Reading an antibody interface with a Pcc1-like subunit

The target is a Pcc1-like subunit of the KEOPS complex from Halobacteria. The site is a mostly helical surface where hydrophobic side chains lie among polar and acidic ones.

Target sequence: MSRPHAATLVFEYADERAARLVAGSVEQEIDDIEGDRSRAVLSRSGETVELRVEADDLVALRAGVNTWLSLVEVAESVAEV

Starting antibody Fv: VH: QVQLQESGPGLVKPSETLSLTCTVSGFSVRNKIWHWVRQAPGKGLEWLGVIMHIGQTIYNTPFTSRLTISVDTSKNQFSLKLSSVTAADTAVYYCARPKILAFEHWGQGTLVTVSS VL: EIVLTQSPDFQSVTPKEKVTITCRASQSVDNILHWYQQKPDQSPKLLIKHATTLESGIPSRFSGSGSGTDFTLTINSLEAEDAATYYCQQDKSLPFTFGQGTKLEIK

Predicted structure:
């Protein structure tokens, strides 16, 4: 069964190098942050990074989204974007 | 299972360059994020810096002029060079598994003593 | 630079006691705060990641709580093997920093 709650987070960067830095950083963390109640799927196209978060309920979705937003912020800081 | 092993000289003279290598086993060093952390005897942990999966490096502020982290994919290793060392650089040096968040795997650590 | 201040620096504890260690950040780190255990002559071992998530293989007597600037590591029923130094660490903001450590000894 697919999870009933989802959010898609879209991040746009000035160039492809910045998007590759952010996407690669996030990708390395996916298995460690996902739990039984939520998961995430990452994709990158050019300068855009997309992160789809799926969860069993809205509380798990909110927690998942907040964690991933914080991680993306760290990755952006490392990438100087 | 990822294994990390630090190697290098245990004794370095003041003003010289400390040079260490971390050998990675069970995992490719390529396209990964790698960290160095150190701990002076009897003291706490200090993050030194990171090399990102695409080659960008970020160093802790006190080390920006002295520290170099690099990767050698042919040997499946990454390395640390710290120039112009003093006794304050005496520490156990750890390499750590590639993560931005949380250090899951650490090398065993190698003590480097800076002494005349 | 985000400074992490742990409390206490040192605590002598009795087995089966509940032990609480705190970590205070000089500015918010959201939930990007982790806890490590280090025994003498050993590498640090990750206990808790993202403030509250127990690392695989870590006993359930360990738990973490908090967010923002105030965080707590709790050992609900101390075992003798838990004598060690404990560190909090943030990687919300560069440079990544560790707390000064809390040493637990058995009475």
């Amino acid at each position: 069964m697919s999870r009933p709650h989802a959010a898609t987070l879209v991040f746009e960067y000035a160039d492809e190098r910045a998007a590759r830095l952010v996407a690669g950083s996030v990708e390395q963390e996916i298995d460690d942050i996902e739990g039984d109640r939520s998961r995430a799927v990452l994709s990158r196209s050019g300068e855009t990074v997309e992160l789809r978060v799926e969860a069993d309920d809205l509380v798990a979705l909110r927690a998942g989204v907040n964690t991933w937003l914080s991680l993306v912020e760290v990755a952006e800081s490392v990438a100087e974007v | 299972q990822v294994q990390l092993q630090e190697s290098g000289p245990g004794l370095v003279k003041p003003s010289e360059t400390l040079s260490l290598t971390c050998t990675v086993s069970g995992f490719s060093v390529r396209n990964k994020i790698w960290h160095w952390v150190r701990q002076a005897p009897g003291k706490g942990l200090e993050w030194l810096g990171v090399i990102m999966h695409i080659g960008q490096t970020i160093y802790n502020t006190p080390f920006t002029s002295r520290l170099t982290i690099s990767v050698d994919t042919s040997k499946n290793q990454f390395s640390l060079k710290l120039s112009s060392v003093t006794a304050a650089d005496t520490a156990v040096y750890y390499c750590a598994r590639p993560k931005i968040l949380a250090f899951e795997h650490w090398g065993q650590g190698t003590l480097v003593t800076v002494s005349s | 630079e985000i400074v992490l201040t742990q409390s206490p620096d040192f605590q002598s504890v009795t087995p089966k006691e509940k032990v609480t260690i705190t970590c205070r950040a000089s500015q918010s780190v959201d939930n990007i705060l982790h806890w490590y255990q280090q025994k003498p002559d050993q590498s640090p071992k990750l206990l808790i990641k993202h403030a509250t998530t127990l690392e695989s293989g870590i006993p359930s007597r360990f738990s973490g709580s908090g967010s923002g600037t105030d965080f707590t590591l709790t050992i609900n029923s101390l075992e003798a093997e838990d004598a060690a130094t404990y560190y909090c660490q943030q990687d919300k903001s560069l440079p990544f920093t560790f707390g000064q450590g809390t040493k637990l000894e058995i009475k």

HC and LC mark the antibody's heavy and light chains, and residues without a prefix belong to the target. Numbering is sequential along each chain. All structures and effects come from computer prediction of the interface, not from measurement. Each design is made from the template, the best design so far, and compared with it.

What happens when HC Gln56Tyr in CDR-H2 is combined with LC His50Glu in CDR-L2? The modelled interaction gets much weaker. HC Gln56 only grazes Arg17, Leu21 and Val78, and LC His50 has no consistent partner. The variant cannot be placed reliably, and neither substitution can be singled out as the cause.

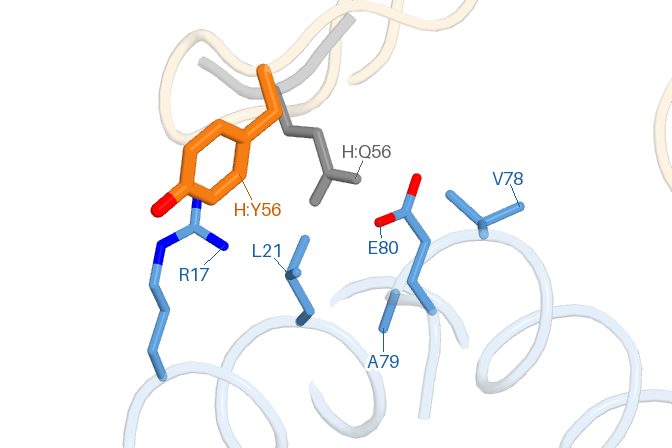
HC Gln56Tyr is laid onto the template's pose, with the old side chain gray, the new one orange, and target Arg17, Leu21, Val78, Ala79 and Glu80 blue. Here and below, any dashes link polar atoms that lie close in one sampled model; the text follows the consensus of the predictions, so the two can differ.

How does HC Lys32Gly in CDR-H1 fare? It weakens the modelled interaction. The lysine makes only marginal contact with Gln28, and the glycine variant has no dependable pose. Glycine may loosen the loop, but the contacts do not settle this.

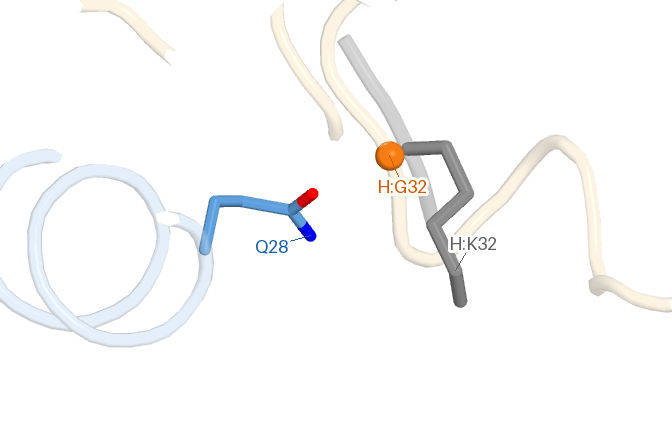
HC Lys32Gly is shown beside target Gln28.

What follows from LC Asp91Thr in CDR-L3? The modelled interaction becomes much stronger, and this design is the new template. Both side chains merely brush Val74, so the contact changes lie elsewhere. HC His53 gains a hydrogen bond to the Leu21 backbone, HC Gln56 settles against Val78, and HC Ile58 meets Val81. Lost are the HC Asn31 backbone hydrogen bond to Gln28, the HC Lys99 salt bridge to Asp32, and LC Leu94's contact with Val78. Removing a negative charge near an acidic surface plausibly helps.

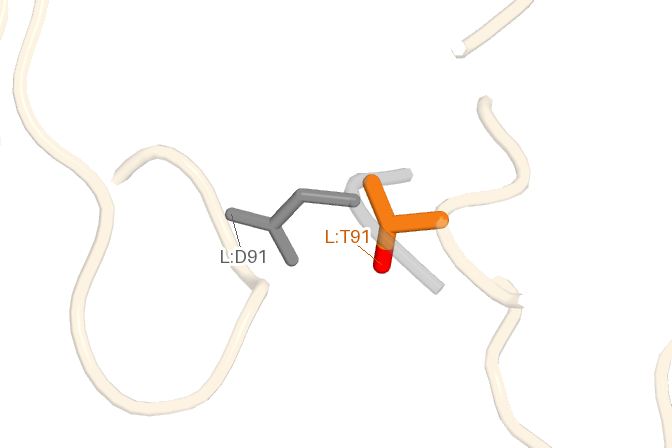
LC Asp91Thr is shown with no target residue near enough to draw.

What does the neighbouring substitution LC Lys92Asn do? It gives a weaker modelled interaction. Lysine forms a salt bridge with Glu73, whereas the shorter, neutral asparagine only skims Ser70 and Val74. The missing charge pair is the likely cost.

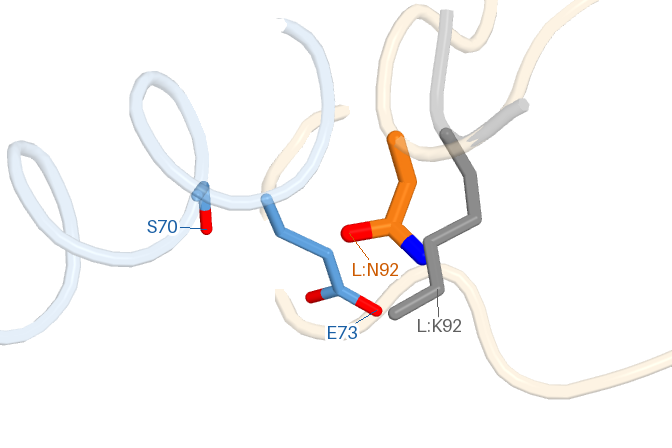
LC Lys92Asn appears with target Ser70 and Glu73.

How does HC Ile54Met in CDR-H2 compare? The modelled interaction is about the same, and the template stays. Methionine keeps isoleucine's contact with Leu21 and also reaches Arg20. HC Gln56 gains contact with Leu21 but loses its hydrogen bonds to Arg17 and the Val78 backbone, while HC His53 loses its bond to the Arg20 backbone. These changes may cancel out.

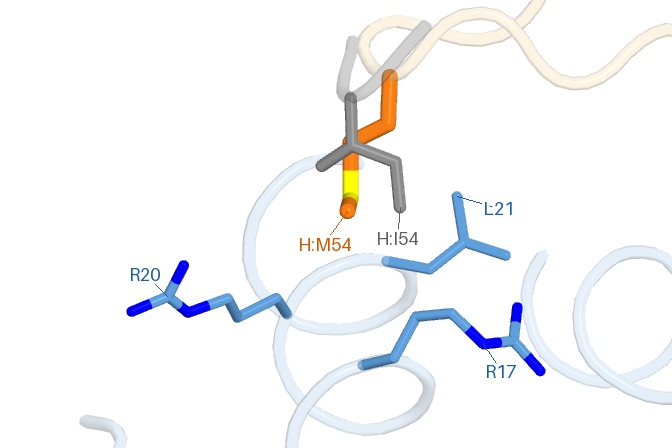
HC Ile54Met is drawn with target Arg17, Arg20 and Leu21.

What does HC Lys32Gly do now that the template carries LC Thr91? Again the modelled interaction weakens. Here lysine rests against Gln28, and glycine has no lasting contact. Neighbours rearrange too: HC Asn31 takes up contact with Gln28, but HC Ile33 leaves it and HC Met52 leaves Leu21. Both results suggest that the lysine helps position its loop.

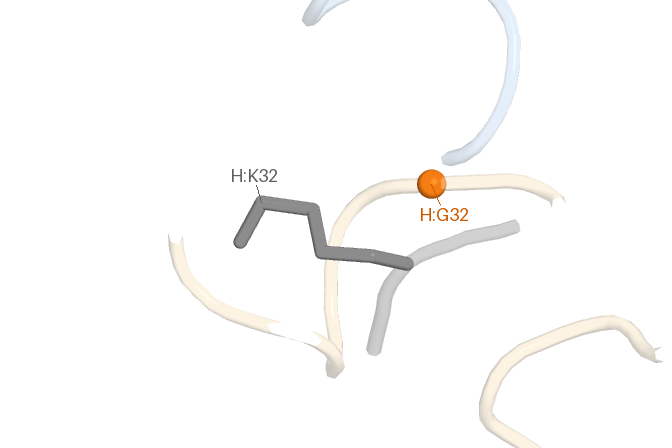
HC Lys32Gly is shown with the old binder laid onto the new pose and no target residue in drawing range.

What is the effect of HC Ile54Ala? The modelled interaction gets weaker. Alanine gives up isoleucine's contact with Leu21, HC Met52 also leaves Leu21, and the hydrogen bonds from HC His53 to the Arg20 backbone and HC Gln56 to Arg17 disappear. Despite new contacts elsewhere with Thr67 and Trp68, this template seems to rely on a larger side chain to seat CDR-H2.

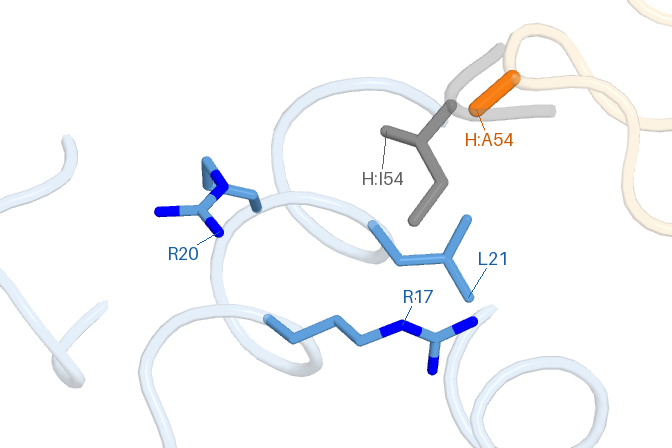
HC Ile54Ala appears beside target Arg17, Arg20 and Leu21.

Where does HC Gln56Ile lead? It leads to a weaker modelled interaction. In this template, glutamine hydrogen-bonds to Arg17 and the Val78 backbone while lying against Val78. Isoleucine hardly reaches either residue, and its lack of a hydrogen-bonding side chain probably contributes.

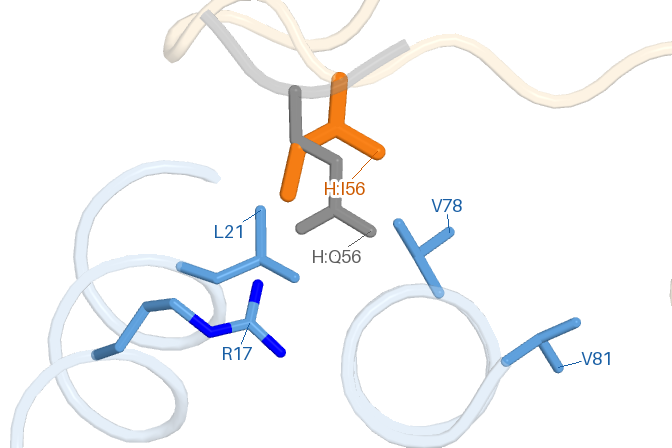
HC Gln56Ile is shown among target Arg17, Leu21, Val78 and Val81.

What about HC His53Gln, in the same loop? The modelled interaction loses strength. Histidine hydrogen-bonds to the backbones of Arg20 and Leu21 and lies against Leu21 and Gly24. Glutamine retains only the Leu21 hydrogen bond and the Gly24 contact. A flat ring may better cover the helix where glycine leaves it exposed.

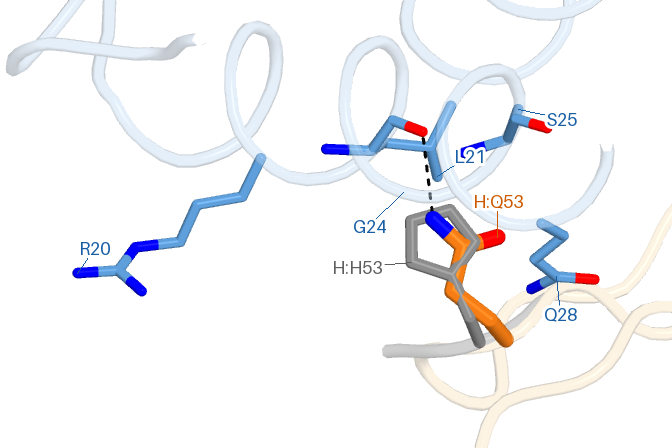
HC His53Gln is drawn with target Arg20, Leu21, Gly24, Ser25 and Gln28.

How does the interface respond to HC Ile58Glu in CDR-H2? Its modelled strength is essentially unchanged, so the template is kept. Isoleucine's contacts with Val78 and Val81 give way to a negative charge near Glu80. Gains elsewhere may compensate: the HC Asn31 backbone bonds to Gln28, HC Met52 meets Ala75, and HC Gln56 meets Leu21.

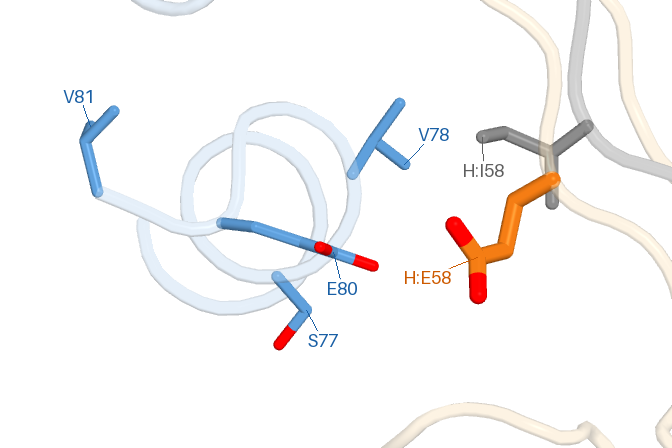
HC Ile58Glu appears with target Ser77, Val78, Glu80 and Val81.

What comes of HC Ile100His in CDR-H3? The modelled interaction is far weaker. Isoleucine nestles against Glu29, Ile33 and Thr67 of the target, and its backbone hydrogen-bonds to Glu29. A polar ring may fit this spot poorly, though the variant has no reliable pose to show how.

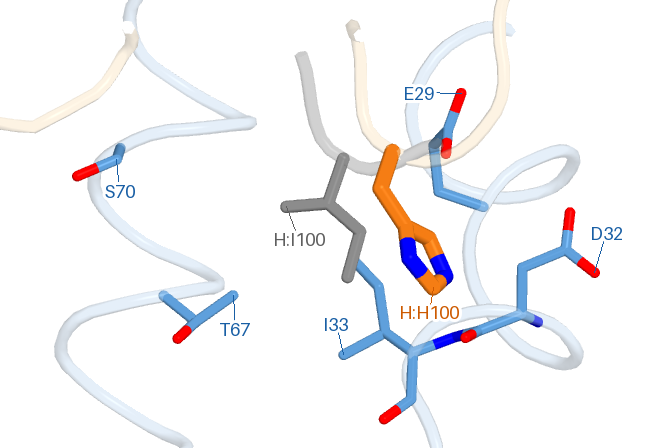
HC Ile100His is shown with target Glu29, Asp32, Ile33, Thr67 and Ser70.

What happens when LC Phe96Tyr adds a hydroxyl in CDR-L3? The modelled interaction weakens sharply. Either ring lies against Val74, but HC Arg97 loses a hydrogen bond to Gln28. The contacts hardly explain so large an effect, although the hydroxyl may be crowded or buried without a partner.

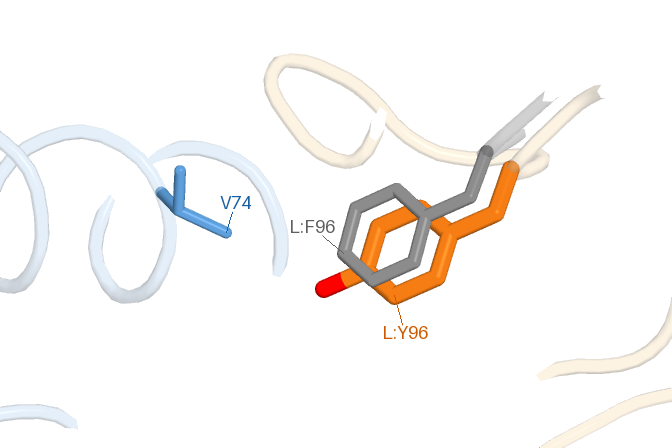
LC Phe96Tyr is drawn beside target Val74.

How does HC Ile54Ala fare together with HC Pro98Ser in CDR-H3? The modelled interaction gets stronger, and both substitutions enter the template. Alanine only grazes Leu21, where isoleucine made firm contact, and serine, like proline, scarcely touches Glu29. The pose shifts, however. HC His53 bonds to the Ser25 backbone, HC Asn31 meets Gln28, HC Met52 trades Leu21 for Val74, and HC Ile33 leaves Ser25 and Gln28. Since alanine alone was unfavorable, replacing proline probably permits a seating in which the isoleucine is dispensable. Serine is not tested alone.

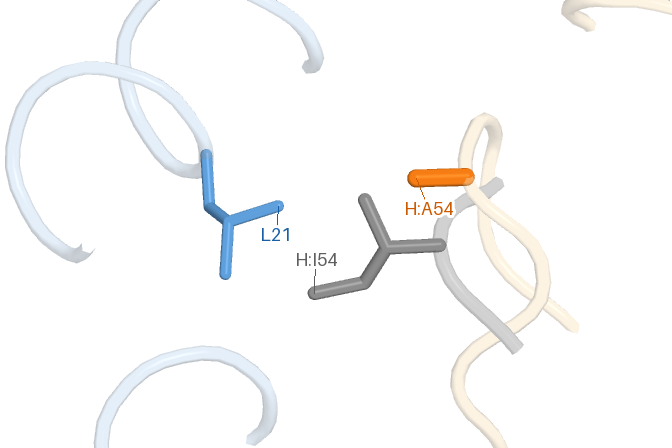
HC Ile54Ala is shown near target Leu21, with the old binder laid onto the new pose.

What does LC Leu94Thr in CDR-L3 bring? The result is a weaker modelled interaction. Leucine lightly touches Ser77, while threonine has no steady partner, and HC Lys99 gains a hydrogen bond to the Asp32 backbone. These small changes leave the decline unexplained.

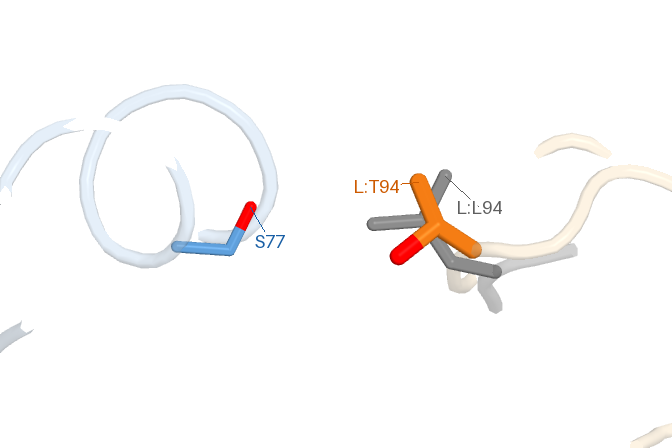
LC Leu94Thr appears beside target Ser77.

How does HC Ile58Asn turn out? It strengthens the modelled interaction and is carried forward. Asparagine rests against Val78 as isoleucine did. HC His53 gains contact with Leu21 and Gly24, HC Met52 moves from Val74 to Ala75, and LC Asn31 loses its packing against Ala63. Given the glutamate result, this position seems not to need a hydrophobic side chain, and a small neutral amide may let CDR-H2 settle better.

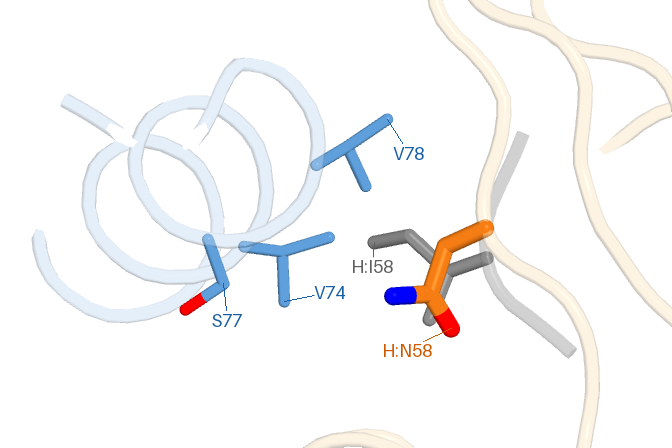
HC Ile58Asn is drawn with target Val74, Ser77 and Val78.

What results from HC Lys99Tyr in CDR-H3? The modelled interaction stays about level, and the template keeps lysine. Both residues lie against Asp32, but tyrosine also contacts Glu29 and moves the hydrogen bond from the Asp32 backbone to that of Glu29. HC His53 loses its packing against Leu21. A positive charge appears unnecessary here.

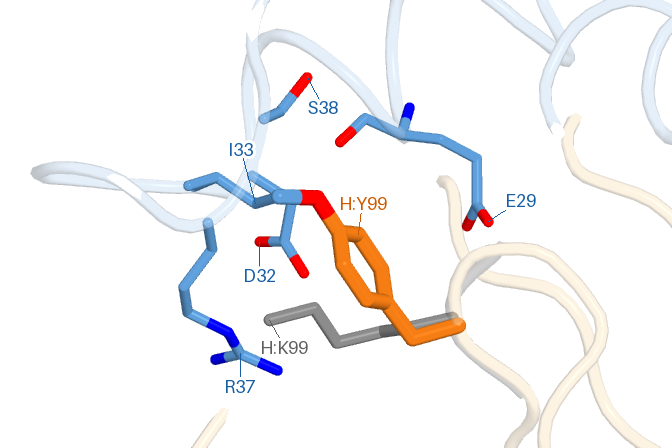
HC Lys99Tyr is shown with target Glu29, Asp32, Ile33, Arg37 and Ser38.

The best design overall carries LC Asp91Thr, HC Ile54Ala, HC Pro98Ser and HC Ile58Asn, and its modelled interaction is much stronger than that of the starting antibody.

Its sequence: VH: QVQLQESGPGLVKPSETLSLTCTVSGFSVRNKIWHWVRQAPGKGLEWLGVIMHAGQTNYNTPFTSRLTISVDTSKNQFSLKLSSVTAADTAVYYCARSKILAFEHWGQGTLVTVSS VL: EIVLTQSPDFQSVTPKEKVTITCRASQSVDNILHWYQQKPDQSPKLLIKHATTLESGIPSRFSGSGSGTDFTLTINSLEAEDAATYYCQQTKSLPFTFGQGTKLEIK

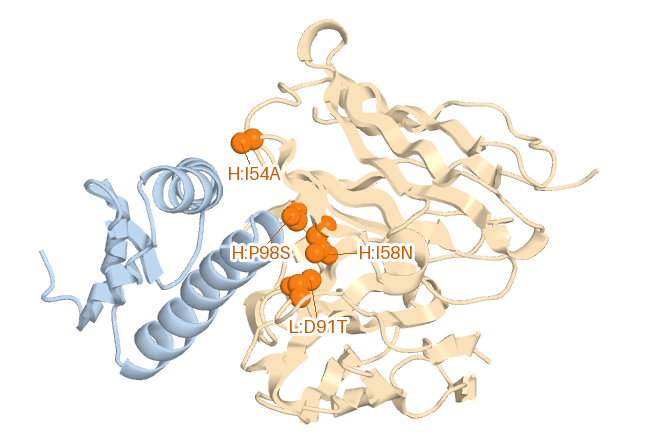
The whole final complex shows the target in pale blue, the binder in pale orange, and side chains that differ from the start as orange spheres.

The predictions favor a hydrophobic center: HC Ile100 against target Ile33, Thr67 and Trp68, HC Leu101 against Leu71 and Val74, LC Phe96 on Val74, and HC Met52 on Ala75 and Val78. Around it they favor the ring of HC His53 over Leu21, Gly24 and Ser25, the amides of HC Gln56 and HC Asn58 near Val78, and a positive charge at LC position 92 facing Glu73. HC Arg97 pairs similarly with Asp32, though no substitution tests it. Neutral threonine is preferred to aspartate at LC position 91, and HC position 99 accepts lysine or tyrosine.

The predictions argue against putting histidine at HC position 100 or tyrosine at LC position 96, both of which add polarity to the center. They also disfavor glycine at HC position 32, isoleucine at HC position 56, threonine at LC position 94, and alanine at HC position 54 unless HC Ser98 accompanies it.